Side-chain replacements in a nanobody modelled against TorS

The target is the hybrid sensory histidine kinase TorS of Escherichia coli.

Target sequence: MAGIIYTTCLPLLDEIDIARASQDSEKIKRAAHQLKSSCSSLGMRIASQLCAQLEQQPLSAPLPHEEITRSVAALEAWLHKKDLNAI

Starting nanobody, numbered sequentially along the chain: QVQLVESGGGVVQAGGSLRLSCAASGSTSNIRVMAWYRQAPGNVRRLVAAISRSGGRTNYEDSVRGRFTISRDNAENTVSLQMNSLKPEDTAIYYCNVFILINGELYQNESWGQGTQVTVSS

Co-folded model of the target and the binder:
């Protein structure tokens, strides 16, 4: 689970950073679309909603970075505390 | 409140190379993107290249793609621009700047450095 998050979500945030700085709305839209799907699959509902907003308003919507970071950290901490095996 | 100091500019013949460097200081912890811009006489300042915090994502203006390489050193809060195969149209004052994440928004730092002059003679 954590490995998928790091290989999928965090690089997409980097793409959004670059695209937002370059005002490349189509690149933001595509990255946000992919990130929305990944967040939804991981049960990160608030982050998925932020990605959906960003997909629709790529140059003006709030960025999902802090919500995704918080969600990933919380999920990792929860899994380790419950002594759950890899999912 | 990030302060930026550019260096490495100079005069070079067409086809030559230069390496620019930029040091960021001050409130640097929330920097997400570091970027190079240039301003030719009579023109607006335009983006040349940008690099993500991890260094894994970059963007280049079409006219420099394949000739310029942006890189960053997060421990030193520096961004560099390796410029190869320089052309007279690359002549400009080069500036760096950064983008800072604040409360879900990405903001370009408001202050600019003095810039560094690059002059490419034919």
């Amino acid at each position: 689970m954590a490995g998928i998050i790091y290989t999928t979500c965090l690089p997409l945030l980097d793409e959004i950073d670059i695209a937002r700085a370059s005002q490349d709305s189509e690149k933001i839209k595509r990255a946000a679309h992919q990130l929305k799907s990944s967040c939804s699959s991981l049960g990160m509902r608030i982050a998925s909603q932020l990605c959906a907003q960003l997909e629709q308003q790529p140059l003006s919507a709030p960025l999902p970075h802090e919500e995704i970071t918080r969600s990933v950290a919380a999920l990792e901490a929860w899994l380790h505390k419950k002594d759950l095996n890899a999912i | 409140q990030v302060q930026l100091v550019e260096s490495g500019g100079g005069v070079v013949q067409a086809g030559g190379s230069l390496r620019l460097s930029c040091a960021a200081s001050g409130s640097t912890s929330n920097i997400r993107v570091m970027a190079w811009y240039r301003q030719a006489p009579g023109n607006v300042r335009r983006l040349v290249a940008a690099i993500s915090r991890s260094g894994g994502r970059t963007n280049y203006e079409d006219s420099v793609r394949g000739r310029f390489t942006i890189s960053r050193d997060n421990a030193e809060n520096t961004v560099s621009l390796q410029m190869n195969s320089l052309k007279p149209e690359d002549t400009a004052i080069y500036y760096c700047n950064v983008f800072i994440l604040i409360n879900g928004e990405l903001y370009q730092n408001e202050s600019w450095g003095q810039g560094t002059q690059v002059t490419v003679s034919s």

All structures and binding effects described here come from computation and have not been measured.

The first variant, Thr58Arg, alters a CDR2 residue that only grazes target Ile18. It is disfavored by the calculation, and the starting design remains the current lead. The arginine finds no stable partner, but the contacts do little to explain the decline.

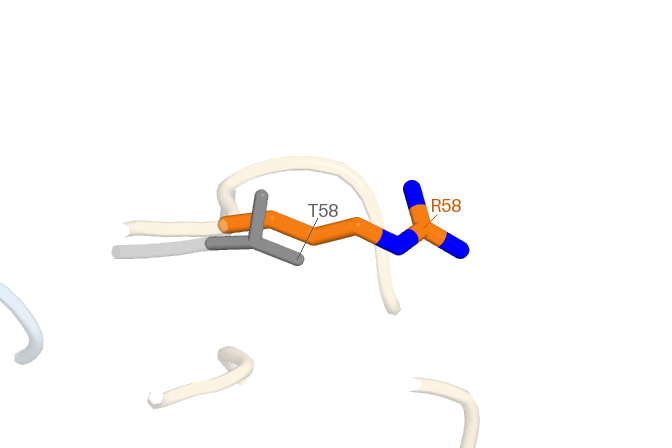
Thr58Arg, with no target residue near enough to draw; close-ups show old side chains in gray, new ones in orange and target residues in blue. The close-ups each come from a single predicted structure, whose polar contacts are dashed; the text follows the consensus of the predictions, so the two can differ.

Arg32Tyr is paired with Gly104Val. In CDR1, Arg32 forms salt bridges with target Asp14 and Asp17, while the backbone of Gly104 in CDR3 hydrogen-bonds to target Leu63 and Glu66. The pair is predicted to be very harmful and is dropped. No reliable binding mode emerges. Tyrosine cannot supply the lost charge and branched valine may strain the loop, but their effects cannot be separated.

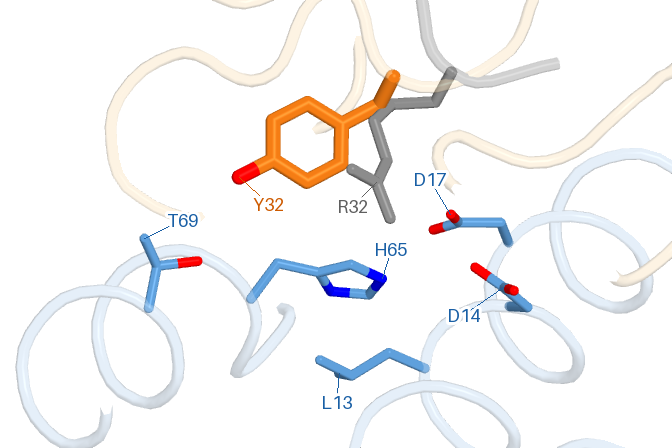
Arg32Tyr near target Asp14, Asp17 and His65.

Arg32Lys changes the same aspartate-binding residue, alongside Leu101Gln at a CDR3 position resting against target His65. The calculation strongly disfavors this variant, which cannot be placed on the target with confidence. Lysine keeps the charge but may span two carboxylates less well than arginine, and glutamine makes a hydrophobic contact polar. Either could be responsible.

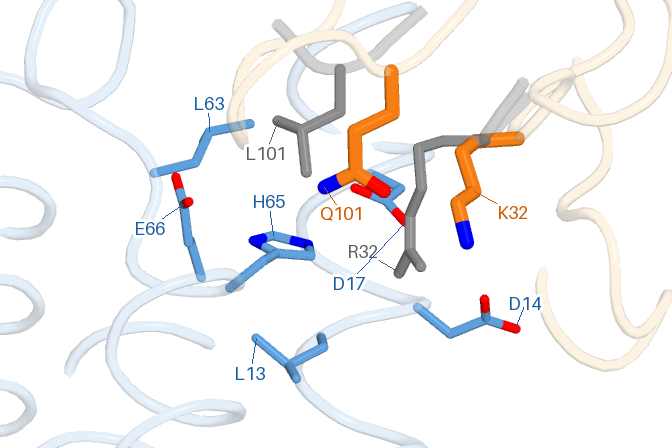
Arg32Lys and Leu101Gln near target Asp14, Asp17, Leu63 and His65.

Asn103Asp modifies a CDR3 residue in marginal contact with target Glu66. It is predicted to be harmless but brings no gain, so it is not retained. The aspartate remains just as peripheral, probably too exposed for its charge to matter.

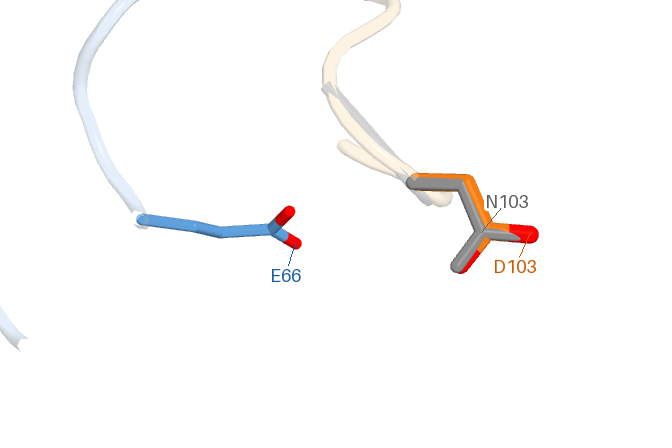
Asn103Asp beside target Glu66.

Phe99Ala shortens the CDR3 side chain that covers target Ala21. The predicted harm is large, and the model no longer settles on a complex. Because the target offers only a methyl group here, the nanobody probably has to supply the bulk that closes the gap.

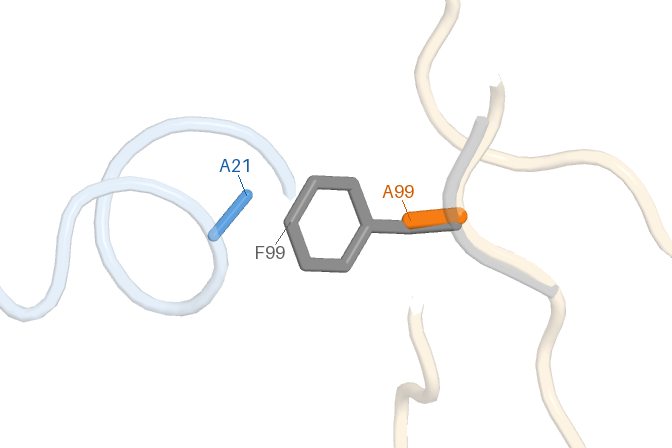
Phe99Ala opposite target Ala21.

Val33Tyr enlarges a CDR1 residue nestled against target Asp17, Ile18 and Ala21. This variant is heavily disfavored and has no dependable placement. The space along the target helix likely fits valine but not an aromatic ring.

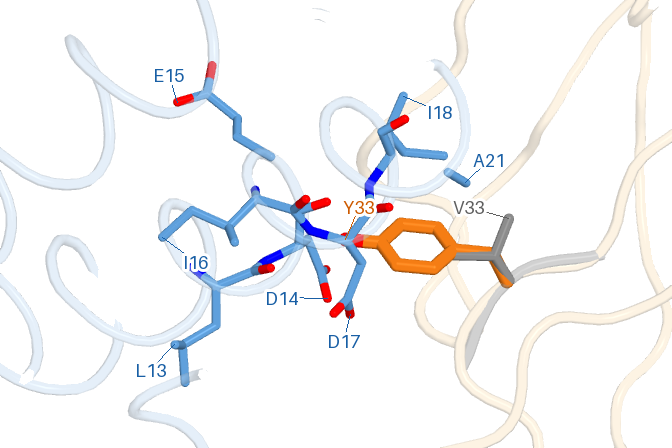
Val33Tyr laid onto the earlier design's pose, near target Asp17, Ile18 and Ala21.

Glu105Gln neutralizes a CDR3 residue that forms a salt bridge with target Arg20. The calculation favors it, and it becomes the current lead. Gln105 hydrogen-bonds to Arg20 and also to the backbone of target Ser60. An amide can both donate and accept hydrogen bonds, which may suit this junction of helix and loop, and shedding a negative charge may help on a largely acidic surface.

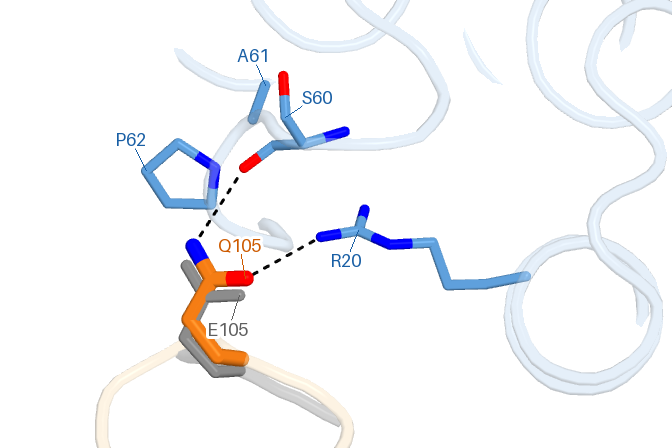
Glu105Gln with target Arg20 and Ser60.

Arg57Leu replaces a CDR2 residue that lies along target Asp14 and Glu15 and forms a salt bridge with the latter. It is predicted to be very harmful and is set aside. Leucine still touches both residues, but apparently gains nothing to offset the lost ion pair.

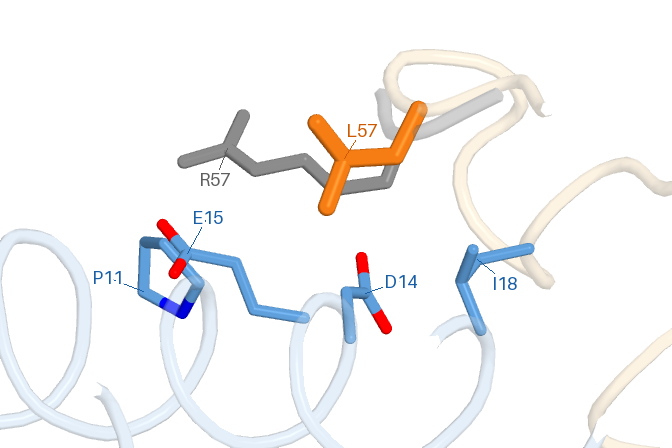
Arg57Leu near target Asp14, Glu15 and Ile18.

Arg57Ile revisits that position together with Ile100Arg, at a CDR3 site with no persistent target contact. The combination is predicted to be helpful, and both replacements enter the current lead. Ile57 also gives up the salt bridge but, unlike leucine, adds target Ile18 to its contacts with Asp14 and Glu15. Nanobody Leu106 picks up target Ala21, while Arg100 has no steady partner. Isoleucine's branching may fit better, or Arg100 may help indirectly by restoring positive charge; neither can be credited alone.

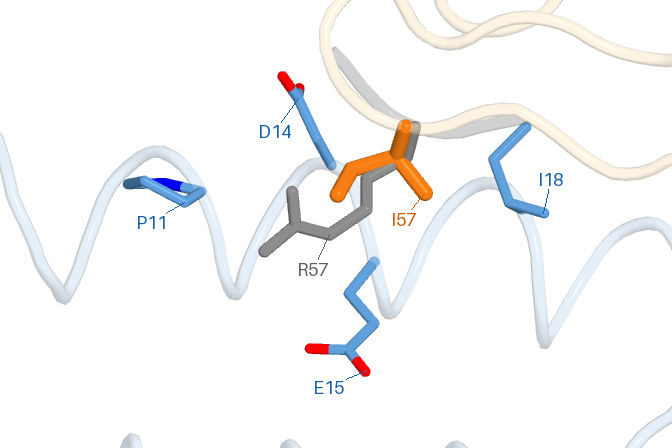
Arg57Ile near target Asp14, Glu15 and Ile18.

Ser54Pro and Gln105Pro are introduced together. Ser54 in CDR2 hydrogen-bonds to target Asp14, and Gln105 links target Arg20 and Ser60. The calculation weighs heavily against the variant and yields no trustworthy complex. Proline offers neither side-chain hydrogen bond and restricts the backbone, so either loop could be the cause.

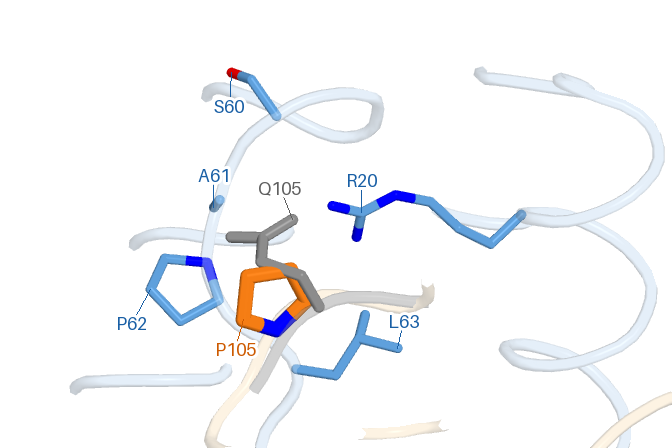
Gln105Pro near target Arg20 and Ser60.

Arg32Phe removes the partner of target Asp14 and Asp17, while Ile57Arg restores the original residue against target Asp14, Glu15 and Ile18. The variant is strongly disfavored. Arg57 regains the Glu15 salt bridge but loses Ile18. Phe32 turns to target His65, which nanobody Leu101 no longer touches, and nanobody Arg53 and Ser54 make new contacts with target Asp17 and Leu10, respectively. Since earlier leads tolerate Arg57, the loss of Arg32 is the likelier cause.

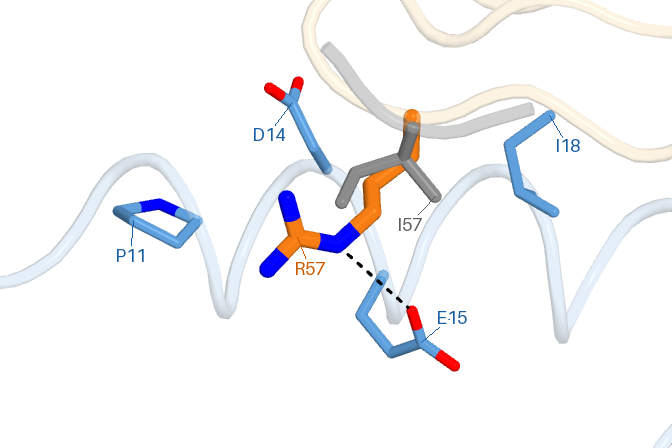
Ile57Arg near target Asp14, Glu15 and Ile18.

Ser52Phe puts a ring in place of a small CDR2 residue lying against target Asp14 and Ile18. Severe harm is predicted, with no well-defined binding mode. Serine sits close to the helix, and phenylalanine probably holds the two surfaces apart.

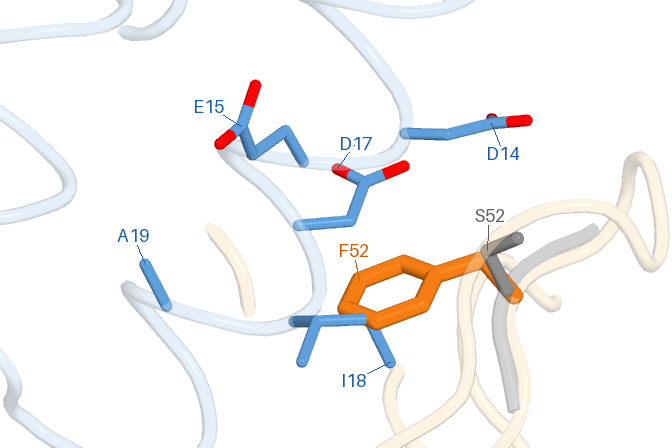
Ser52Phe laid onto the earlier design's pose, near target Asp14 and Ile18.

Ser52Asn makes a smaller change beside the same two target residues and is combined with Phe99Pro, opposite target Ala21. The calculation strongly disfavors the pair and leaves its placement uncertain. Asparagine may still be too large, but the earlier alanine variant suggests that losing Phe99 could suffice.

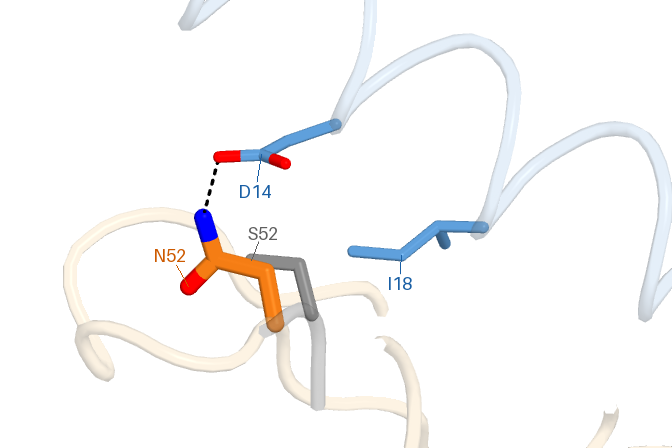
Ser52Asn near target Asp14 and Ile18.

Arg32Tyr and Ser52Phe together alter the salt bridges to target Asp14 and Asp17 and the close contact with Asp14 and Ile18. This variant is predicted to be very harmful, and no convincing complex forms. Ser52Phe does as much alone, so the result says little about tyrosine beyond its failure to compensate.

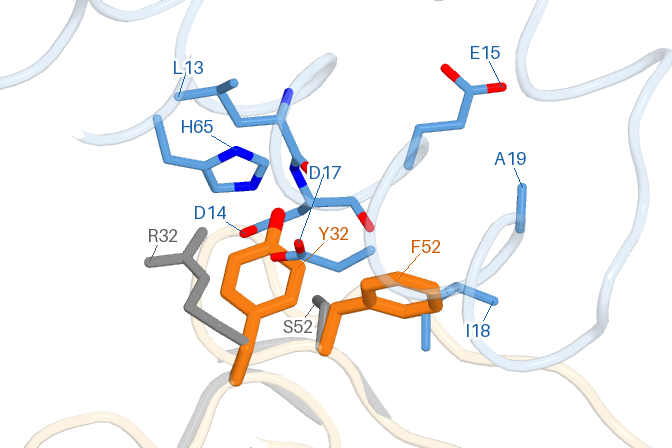
Arg32Tyr and Ser52Phe laid onto the earlier design's pose, near target Asp14, Asp17 and Ile18.

Leu101Thr and Leu106Ile change two CDR3 leucines. In the current lead, Leu101 touches target Leu63 and His65, and Leu106 touches target Asp17, Arg20 and Ala21. The pair is heavily disfavored, with no reliable fit to the target. Both new side chains branch nearer the backbone and may lack leucine's reach, although their individual effects are unknown.

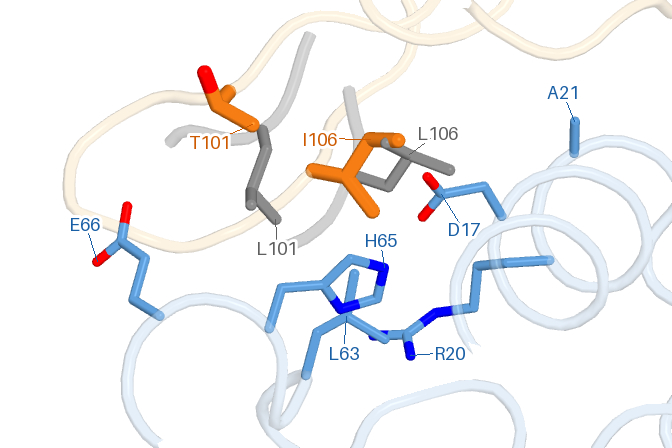
Leu101Thr and Leu106Ile near target Asp17, Arg20, Ala21, Leu63 and His65.

Gly104Arg is combined with Tyr107Leu in CDR3. Gly104 makes a backbone-to-backbone hydrogen bond with target Leu63, whereas Tyr107 has no lasting contact. The calculation favors this variant, making it the current lead. Arg104 preserves the backbone bond, lies against target Pro62 and forms a salt bridge with target Glu67; Leu107 stays off the interface. The arginine is the more plausible source of the gain, though it is not tested alone.

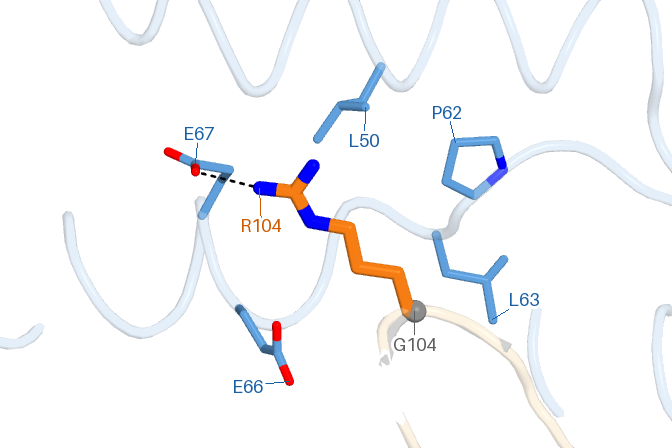
Gly104Arg with target Pro62, Leu63 and Glu67.

Arg32Phe is then paired with Arg104Gly, altering the residues that form salt bridges with target Asp14 and Asp17 and with target Glu67. The predicted effect is very harmful, and the current lead stands. The complex is no longer modelled with confidence. Earlier leads accommodate Gly104, which again points toward Arg32, though both losses may contribute.

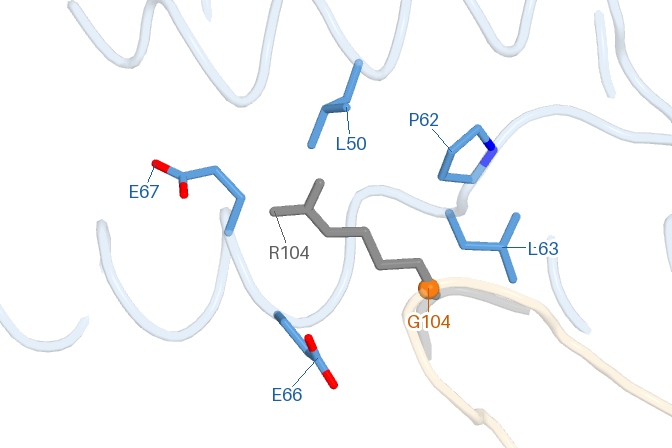
Arg104Gly near target Pro62, Leu63 and Glu67.

The best design overall carries Arg57Ile, Ile100Arg, Gly104Arg, Glu105Gln and Tyr107Leu. The calculation favors it over the starting nanobody by a wide margin and models its interface confidently.

Final sequence: QVQLVESGGGVVQAGGSLRLSCAASGSTSNIRVMAWYRQAPGNVRRLVAAISRSGGITNYEDSVRGRFTISRDNAENTVSLQMNSLKPEDTAIYYCNVFRLINRQLLQNESWGQGTQVTVSS

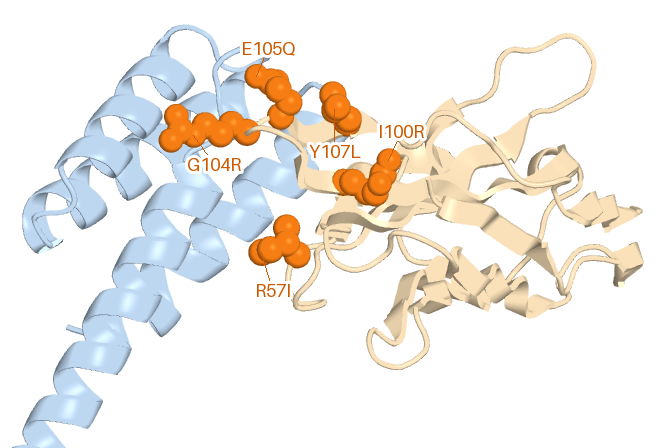
The final complex, with the target in pale blue, the nanobody in pale orange and side chains that differ from the start as orange spheres.

The predictions favor a binder that meets this target's acidic residues with well-placed arginines: Arg32 against target Asp14 and Asp17, and Arg104 against target Glu67. Every variant lacking Arg32 is strongly disfavored, although each carries a second replacement. Along the target helix from Asp14 to Ala21, the preferred nanobody residues are compact at Val33 and Ser52, bulky at Phe99 and aliphatic at Leu106. Isoleucine at position 57, which reaches target Ile18, is favored in the company of Arg100.

The modelled interface also keeps hydrogen bonds from nanobody Ser54 and Asn59 to target Asp14 and Ser22, respectively. Near the target loop, it uses Leu101 against Leu63 and His65, a backbone bond from position 104 to Leu63, and neutral Gln105 between Arg20 and Ser60. The calculations argue against aromatic rings at binder positions 33 and 52, truncation at 99, leucine at 57 and arginine at 58, and, less directly, against proline in the contact loops.